# Substitutions in an antibody Fv against a BppU N-terminal domain-containing protein

The target is a bacterial BppU N-terminal domain-containing protein.

Target sequence: MAVQKNWEVDQNTTFKFQVQYTEDDEVTPIDLTGATAKMQVRDTKGGSKLAFTLTSPLGGITIDGPTGTLSIVITPTQTNKLFYPKSSYDVMVIDSNGNKIKIVEGFMTLSRSVTI

Starting Fv, numbered sequentially along each chain: VH: EVQLVESGGGLVQPGGSLRLSCAASGFSLEYFWMNWVRQAPGKGLEWVGEIKDKANGGTTHYAESVKGRFTISRDDSKNSLYLQMNSLKTEDTAVYYCARGYSDIFRIPRSGKLYHPWGQGTTVTVSS VL: DIVMTQTPLSLSVTPGQPASISCKSSQSLVDSYGNTLLNWVLQKPGQSPQRLIYEVSIRLSGVPDRFSGSGSGTDFTLKISRVEAEDVGVYYCMQDRDGLTFGQGTKLEIK

The two are predicted to dock like this:
Amino acid sequence: MAVQKNWEVDQNTTFKFQVQYTEDDEVTPIDLTGATAKMQVRDTKGGSKLAFTLTSPLGGITIDGPTGTLSIVITPTQTNKLFYPKSSYDVMVIDSNGNKIKIVEGFMTLSRSVTI
Amino acid sequence: EVQLVESGGGLVQPGGSLRLSCAASGFSLEYFWMNWVRQAPGKGLEWVGEIKDKANGGTTHYAESVKGRFTISRDDSKNSLYLQMNSLKTEDTAVYYCARGYSDIFRIPRSGKLYHPWGQGTTVTVSS
Amino acid sequence: DIVMTQTPLSLSVTPGQPASISCKSSQSLVDSYGNTLLNWVLQKPGQSPQRLIYEVSIRLSGVPDRFSGSGSGTDFTLKISRVEAEDVGVYYCMQDRDGLTFGQGTKLEIK
């Protein structure tokens, strides 16, 4: 169901990415008008500690509904909350009909900052 | 499903020309950089060249061994990739594959299944 | 050009035993978006190449979970936890950050 995608993230930096939800042709957008999204990042040691949450539309996730595109921005303050080499994440979408869909999941691998 | 099919291979004399085609189905070629890769008999895989998607300028880049002799083009309206090979040498004898390459945005198909297709190849033999 | 160096160049493995293949790149394979563009490709005898793993560790659809990839930066490893007869062929590491360059290949055979 959810696609696997891993990211390498530099600590204490802005990290941005985009994903597009499509039909199985990998081209035809799925219209996400009226949808909301949530992303959580958790420390993988012990499996439970929340590092941060992103939400649409004003909490770091912007949805372009007609194109099915999610734009995700993680702040330096948030990337500084990552301490272990590897964190887990997923992105949940709630469509206009109330269906919950996990569209993508994976790991964020940390490159630790030397500069304070 | 997601497929790439190469065609146009054959026997040609040194100094001759040949044009290969690659037809994509099950996905739109338009959003991807596309590549040609070849394999000489008994040898490993060798990259031939790439062509970027139109949004990234549609520019081409070639391996040194083929630069100036080979030209990659694409026709996104026909979902097809082409390799024009001129001034062919015996060293160009190989199976030629097209391969889907880089794309700027990570696309998530509804099924959650990703395929990174390679074609089955088309054989080019350059021999007198 | 990014040079990919692969070791070993051949393996002969008893069925059910593990196998491990190492790959080194001459440059970082991390792009400006945080993707690590290292792939593993298998070519079975008489067949076209097929991609097994993309972005270091992610198996493509239909690839058995006995295949695992790991690594970071410039050093990468493919492991097969229990080799089966259908796993014979030539394994290539491949980068797709700048063109498509391949390691020399590792031929896997059954003892």

All structures and binding outcomes described here are computational predictions, and none has been measured.

1. Heavy-chain R110I and G112V, together with light-chain S57F, give a predicted loss, so the starting design stays. Heavy-chain R110, in CDR-H3, forms a salt bridge with target E23 and a hydrogen bond from its backbone to target D24. Isoleucine gives up both, although it keeps the backbone pairing with target T22 and rests against target Y21, E23 and I30. Heavy-chain V112 gains contact with target V3 as heavy-chain L114 loses it, and light-chain position 57 only grazes target N6 either way. Removing a positive charge beside an acidic loop is a plausible cause, but the substitutions are not tested separately.

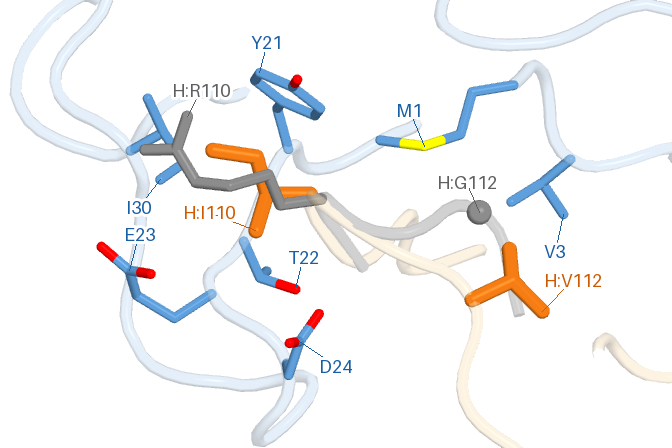
Heavy-chain R110I and G112V are shown near target V3, Y21, T22, E23, D24 and I30, with old side chains in gray, new ones in orange and target residues in blue. Each close-up shows one of several predicted models, with close polar atoms joined by dashes; a bond that most other predictions lack is treated as absent in the text.

2. With heavy-chain L114I and Y115K, both in CDR-H3, computed binding goes up, and the pair is carried forward. Isoleucine lies against target V3 as leucine does. At heavy-chain position 115, tyrosine hardly reaches target E26, whereas lysine hydrogen-bonds to it through its backbone. Heavy-chain F32 also comes into contact with target V27. A positive residue may suit these acidic surroundings, but it forms no salt bridge, so better seating of the loop is also a possible explanation.

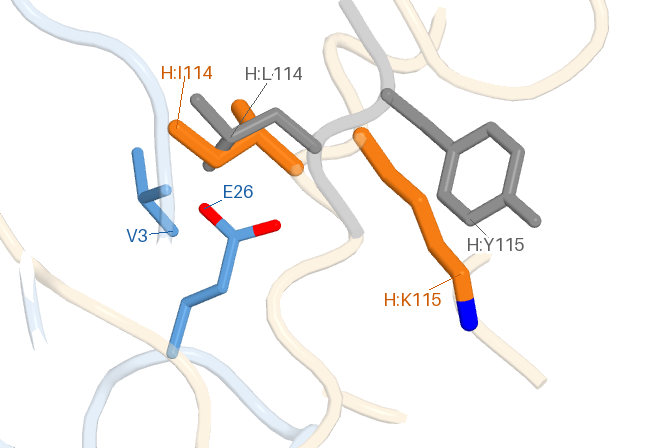
Heavy-chain L114I and Y115K are shown with target V3 and E26.

3. The combination of heavy-chain R100M and P109A with light-chain T36S is predicted to be severely damaging and is discarded. In the best design so far, heavy-chain R100 makes a salt bridge with target E26, heavy-chain P109 rests on the same glutamate, and light-chain T36 just brushes target E8. The variant cannot be placed reliably on the target, so its contacts are unknown. Methionine has no charge and alanine lacks proline's constraining ring, which suggests that CDR-H3 loses its fit around target E26.

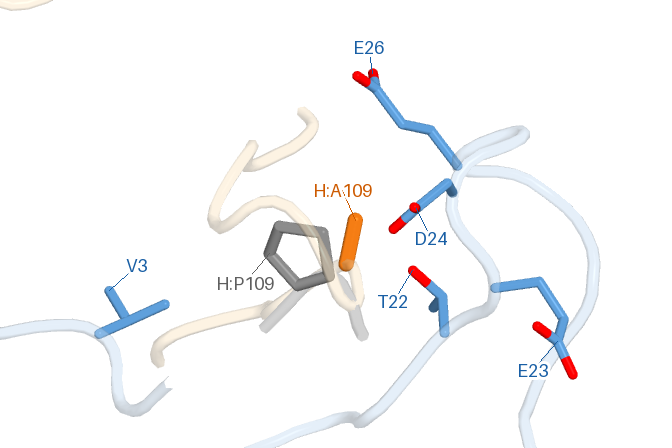
Heavy-chain P109A is shown with target V3, T22, E23, D24 and E26.

4. A variant carrying heavy-chain F106D and light-chain I58N underperforms in silico and is not kept. The phenylalanine, in CDR-H3, sits among target V3, K5 and V19. Aspartate preserves the backbone pairing with target Q20 and adds a salt bridge to target K5, but leaves both valines. In CDR-L2, asparagine trades isoleucine's packing against target Q4 and K5 for hydrogen bonds to target N6. Heavy-chain R107 also loses its hydrogen bond to target Q20. The new polar contacts apparently do not repay the lost nonpolar packing.

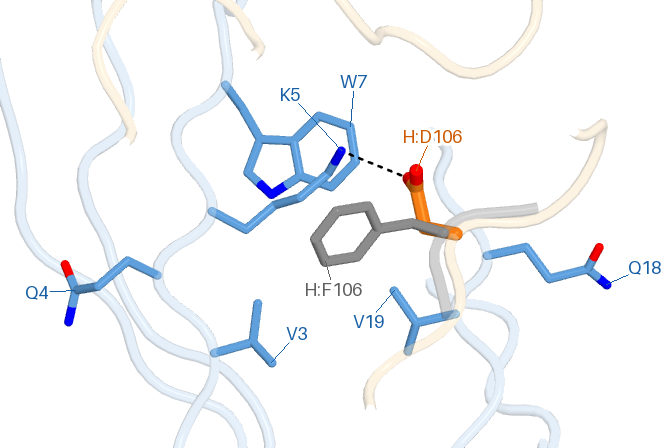
Heavy-chain F106D is shown among target V3, Q4, K5, W7, Q18 and V19.

5. Heavy-chain I114P and K115Y are predicted to be harmful, leaving the best design so far unchanged. Proline loses isoleucine's contact with target V3 and only skims target E26. Tyrosine retains the backbone hydrogen bond to target E26, while heavy-chain F32 separates from target V27. Reduced packing, a more restricted loop backbone and the missing positive charge could each contribute.

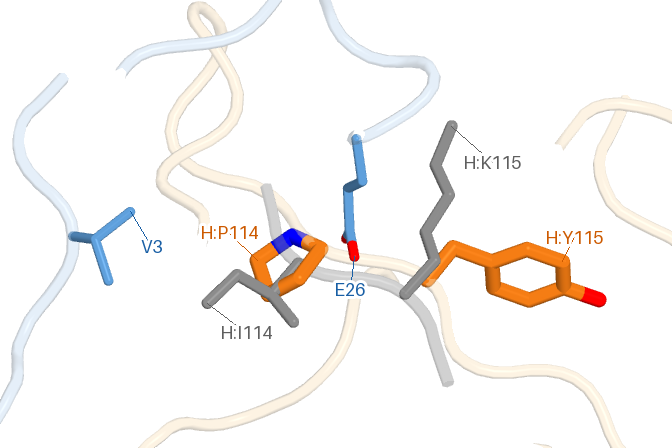
Heavy-chain I114P and K115Y appear beside target V3 and E26.

6. Heavy-chain H116Y with light-chain N35T and L37R produces a large predicted gain, and all three are carried forward. Neither heavy-chain position 116 nor light-chain position 37 touches the target consistently, before or after. At light-chain position 35, in CDR-L1, threonine hydrogen-bonds to target K5 as asparagine does. The differences lie elsewhere: heavy-chain P109 and R110 gain packing with target D24 and Y21, respectively, and light-chain V30 meets target E8, while heavy-chain I105 leaves target Q18. The substituted residues' own contacts do not explain the gain, which may come from a change in how the loops are supported.

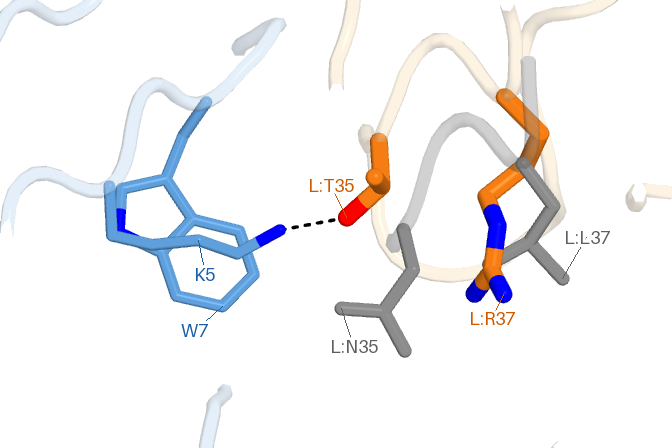
Light-chain N35T and L37R are shown with target K5 and W7.

7. The single substitution heavy-chain I114K outperforms the best design so far in silico and is adopted. Lysine keeps isoleucine's contact with target V3 and also reaches target E26, lying against it and forming a salt bridge. Heavy-chain I105 regains target Q18 and heavy-chain P109 meets target V3, although heavy-chain R107 loses its packing with target T22. Because nothing else is substituted, the gain belongs to this position. Lysine probably suits it because its hydrocarbon stem can cover a valine while its charged tip pairs with a glutamate.

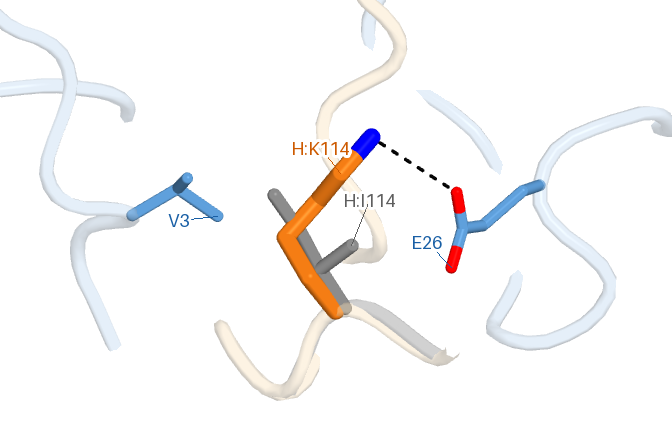
Heavy-chain I114K is shown with target V3 and E26.

8. With light-chain Y33R and E55R, computed binding goes down sharply, and the pair is dropped. Light-chain position 33 has only glancing contact with target W7 and F15 as either residue. Light-chain E55, in CDR-L2, lies against target K5 and forms a salt bridge with it, whereas arginine puts a positive charge next to that lysine. Turning attraction into repulsion is the likeliest cause. The target's charge is local: its E23 to E26 loop is acidic, but the light chain faces a basic residue here.

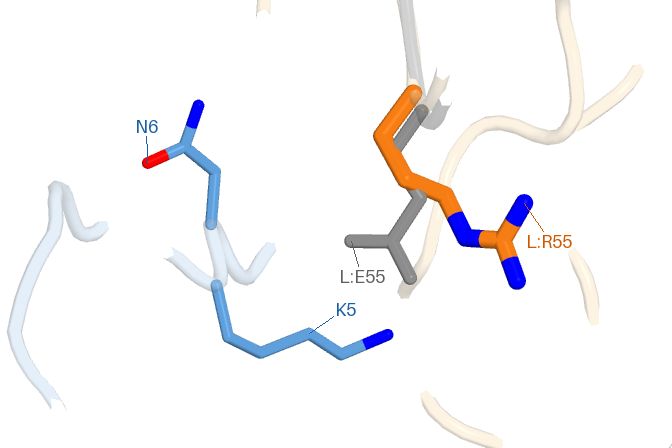
Light-chain E55R appears beside target K5 and N6.

9. Heavy-chain G112L and light-chain V30N bring a predicted loss and are set aside. Leucine presses against target M1, A2 and V3, which glycine scarcely reaches, while asparagine gives up most of valine's contact with target E8. Nearby, heavy-chain I108 loses a backbone hydrogen bond to target T22, and heavy-chain P109 and R110 lose packing with target V3 and Y21. As with valine in trial 1, added bulk at heavy-chain position 112 may gain contact at its neighbors' expense, though neither trial isolates the effect.

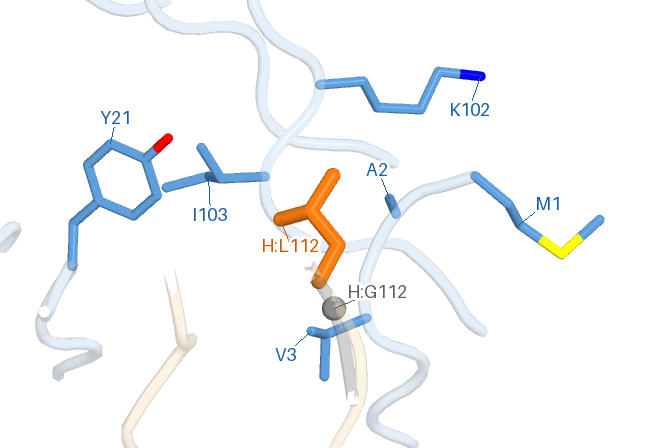
Heavy-chain G112L is shown with target M1, A2, V3, Y21, K102 and I103.

10. Heavy-chain K114P and K115Y are predicted to be very harmful, so both lysines stay. Proline removes the salt bridge with target E26 and the packing against target V3, and tyrosine here lacks the backbone hydrogen bond to that glutamate. Farther away, heavy-chain F32 and I105 lose contact with target V27 and Q20, and light-chain Y54 no longer bonds to the backbone of target Q4. The loss exceeds that of trial 5, consistent with proline now displacing a more useful residue.

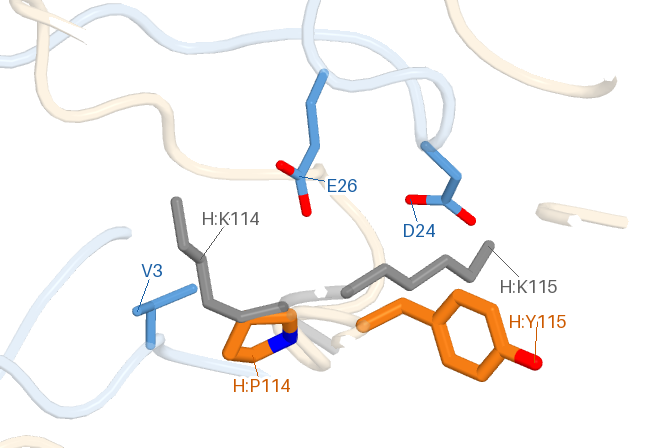
Heavy-chain K114P and K115Y are shown with target V3, D24 and E26.

11. Combining heavy-chain K114E with light-chain G34Y and Y54S gives a large predicted loss, and none is retained. Glutamate still touches target V3 but cannot form the salt bridge with target E26. Serine, at a framework position, loses tyrosine's hydrogen bond to the backbone of target Q4. CDR-L1 gains contacts: light-chain Y34 keeps the backbone pairing with target E8 and adds packing against target E8 and F15, while light-chain Y33 engages target W7 and Q18. These additions seem unable to offset the lost polar interactions and the thinner CDR-H3 contact along target V19 to Y21.

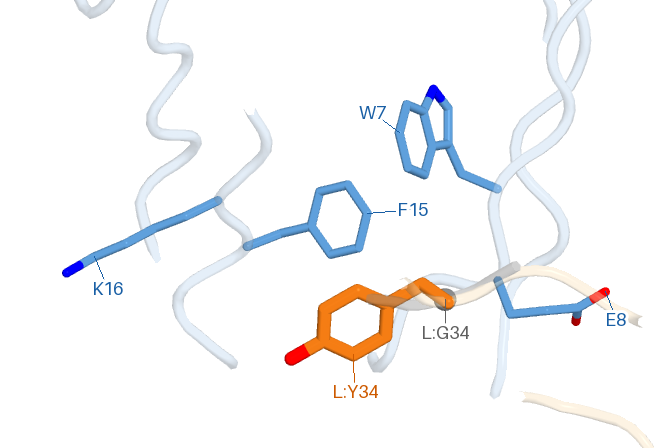
Light-chain G34Y is shown among target W7, E8, F15 and K16.

12. The variant with heavy-chain K114P and light-chain T35N underperforms by a wide margin in silico and is rejected. Proline makes only marginal contact with target V3 and E26, and the restored asparagine does not reproduce threonine's hydrogen bond to target K5. Heavy-chain I105, P109 and R110 also lose some packing. Heavy-chain K115 is still present, which suggests that it cannot simply take over from the neighboring lysine.

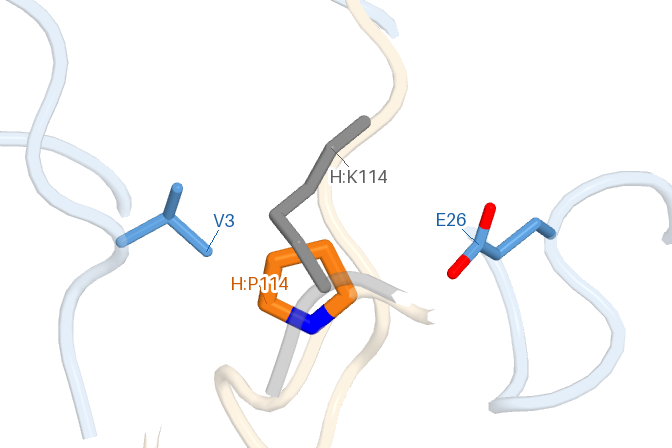
Heavy-chain K114P appears beside target V3 and E26.

13. Together, heavy-chain G26R, P109H and R110N are predicted to be highly damaging and are not carried forward. Heavy-chain G26, in CDR-H1, is only at the fringe of target D25. The other positions are central: heavy-chain P109 fits against target V3, D24 and E26, and heavy-chain R110 combines backbone hydrogen bonds and packing with its salt bridge to target E23. No dependable model of the new complex emerges. Losing the proline's shape and the arginine's charge is a reasonable explanation, but it rests on the old contacts alone.

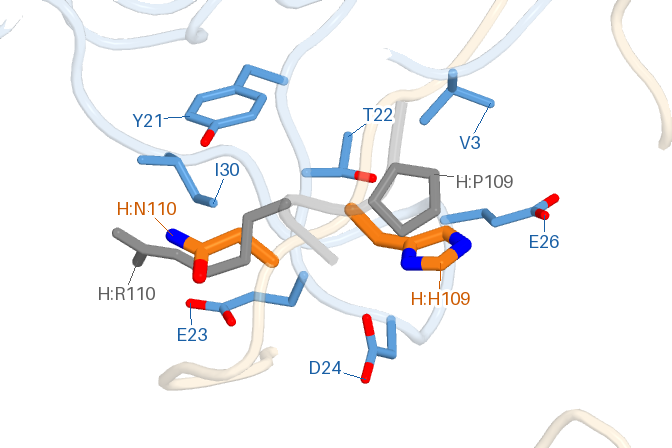
Heavy-chain P109H and R110N are shown with target V3, Y21, T22, E23, D24, E26 and I30.

14. With heavy-chain P109H and K113M, computed binding goes down steeply, and the best design so far stands. Histidine keeps proline's contacts with target D24 and E26 but loses target V3. Methionine gives up lysine's faint contact with target E26. Heavy-chain Y31 and F32 both come away from target V27, and heavy-chain I105 from target Q18. The larger ring may shift the acidic loop relative to CDR-H1, although removing a nearby positive charge could also matter.

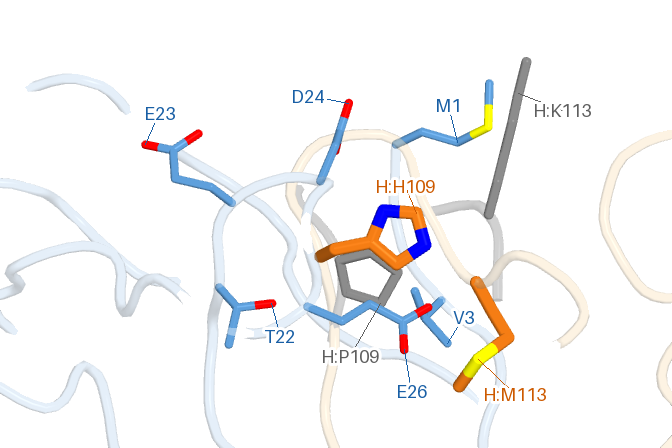
Heavy-chain P109H and K113M are shown with target M1, V3, T22, E23, D24 and E26.

15. Heavy-chain E30S, K114L and K115Y yield a large predicted loss and are discarded. Heavy-chain position 30 has no lasting target contact in either form. The other two substitutions restore the starting residues: leucine covers target V3 without bridging to target E26, and tyrosine loses the backbone hydrogen bond to that glutamate. Heavy-chain F32, I108 and P109 also shed interactions with target V27, T22 and V3, respectively. The result supports the inference that nonpolar contact with target V3 is only part of what these positions can supply.

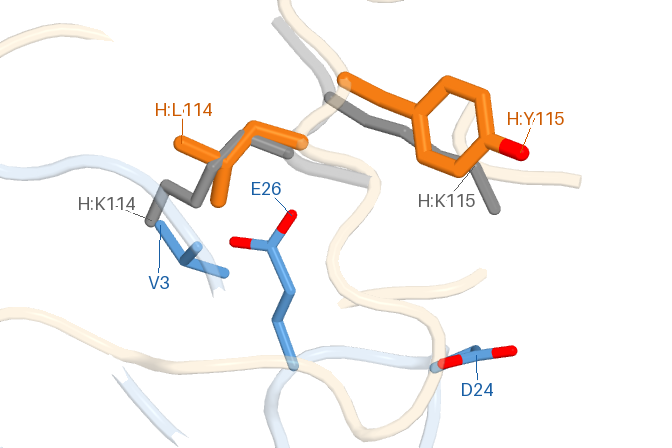
Heavy-chain K114L and K115Y appear with target V3, D24 and E26.

The best design overall is that of trial 7, which includes the changes from trials 2 and 6. It differs from the start by heavy-chain L114K, Y115K and H116Y and light-chain N35T and L37R. It far outperforms the starting design in silico, and its interface is predicted with confidence.

Final sequence: VH: EVQLVESGGGLVQPGGSLRLSCAASGFSLEYFWMNWVRQAPGKGLEWVGEIKDKANGGTTHYAESVKGRFTISRDDSKNSLYLQMNSLKTEDTAVYYCARGYSDIFRIPRSGKKKYPWGQGTTVTVSS VL: DIVMTQTPLSLSVTPGQPASISCKSSQSLVDSYGTTRLNWVLQKPGQSPQRLIYEVSIRLSGVPDRFSGSGSGTDFTLKISRVEAEDVGVYYCMQDRDGLTFGQGTKLEIK

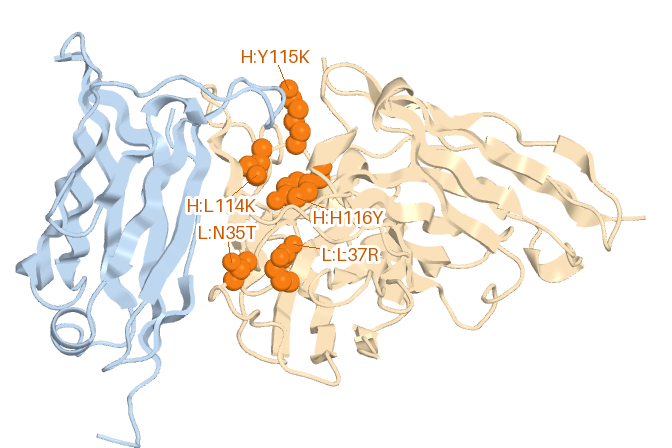
The whole final complex is shown with the target in pale blue, the binder in pale orange and the side chains that differ from the start as orange spheres.

Against this target, the predictions favor a CDR-H3 that pairs its backbone with target Q20 and T22 through heavy-chain F106, I108 and R110. Nonpolar side chains accompany that pairing: heavy-chain F106 and I108 cover target V3 and V19, and the isoleucine, never varied here, also reaches target Y21, I103 and V104. Heavy-chain Y31 and F32 supply aromatic contact with target V27. Along the acidic loop, long positive side chains are favored, with heavy-chain R110 facing target E23 and heavy-chain R100 and K114 facing target E26, supported by the backbone of heavy-chain K115. Only heavy-chain K114 has its predicted benefit shown in isolation.

On the light chain, the predictions favor acidic E55 and hydrogen-bonding T35 opposite target K5, Y54 reaching the backbone of target Q4, and V30 and G34 beside target E8. Heavy-chain Y116 and light-chain R37 are worth keeping as a group with light-chain T35, although their role is unexplained.

Judging from combined substitutions, the predictions disfavor removing or reversing the salt-bridge charges, making heavy-chain F106 acidic, replacing heavy-chain P109, enlarging heavy-chain G112 and placing proline at heavy-chain position 114.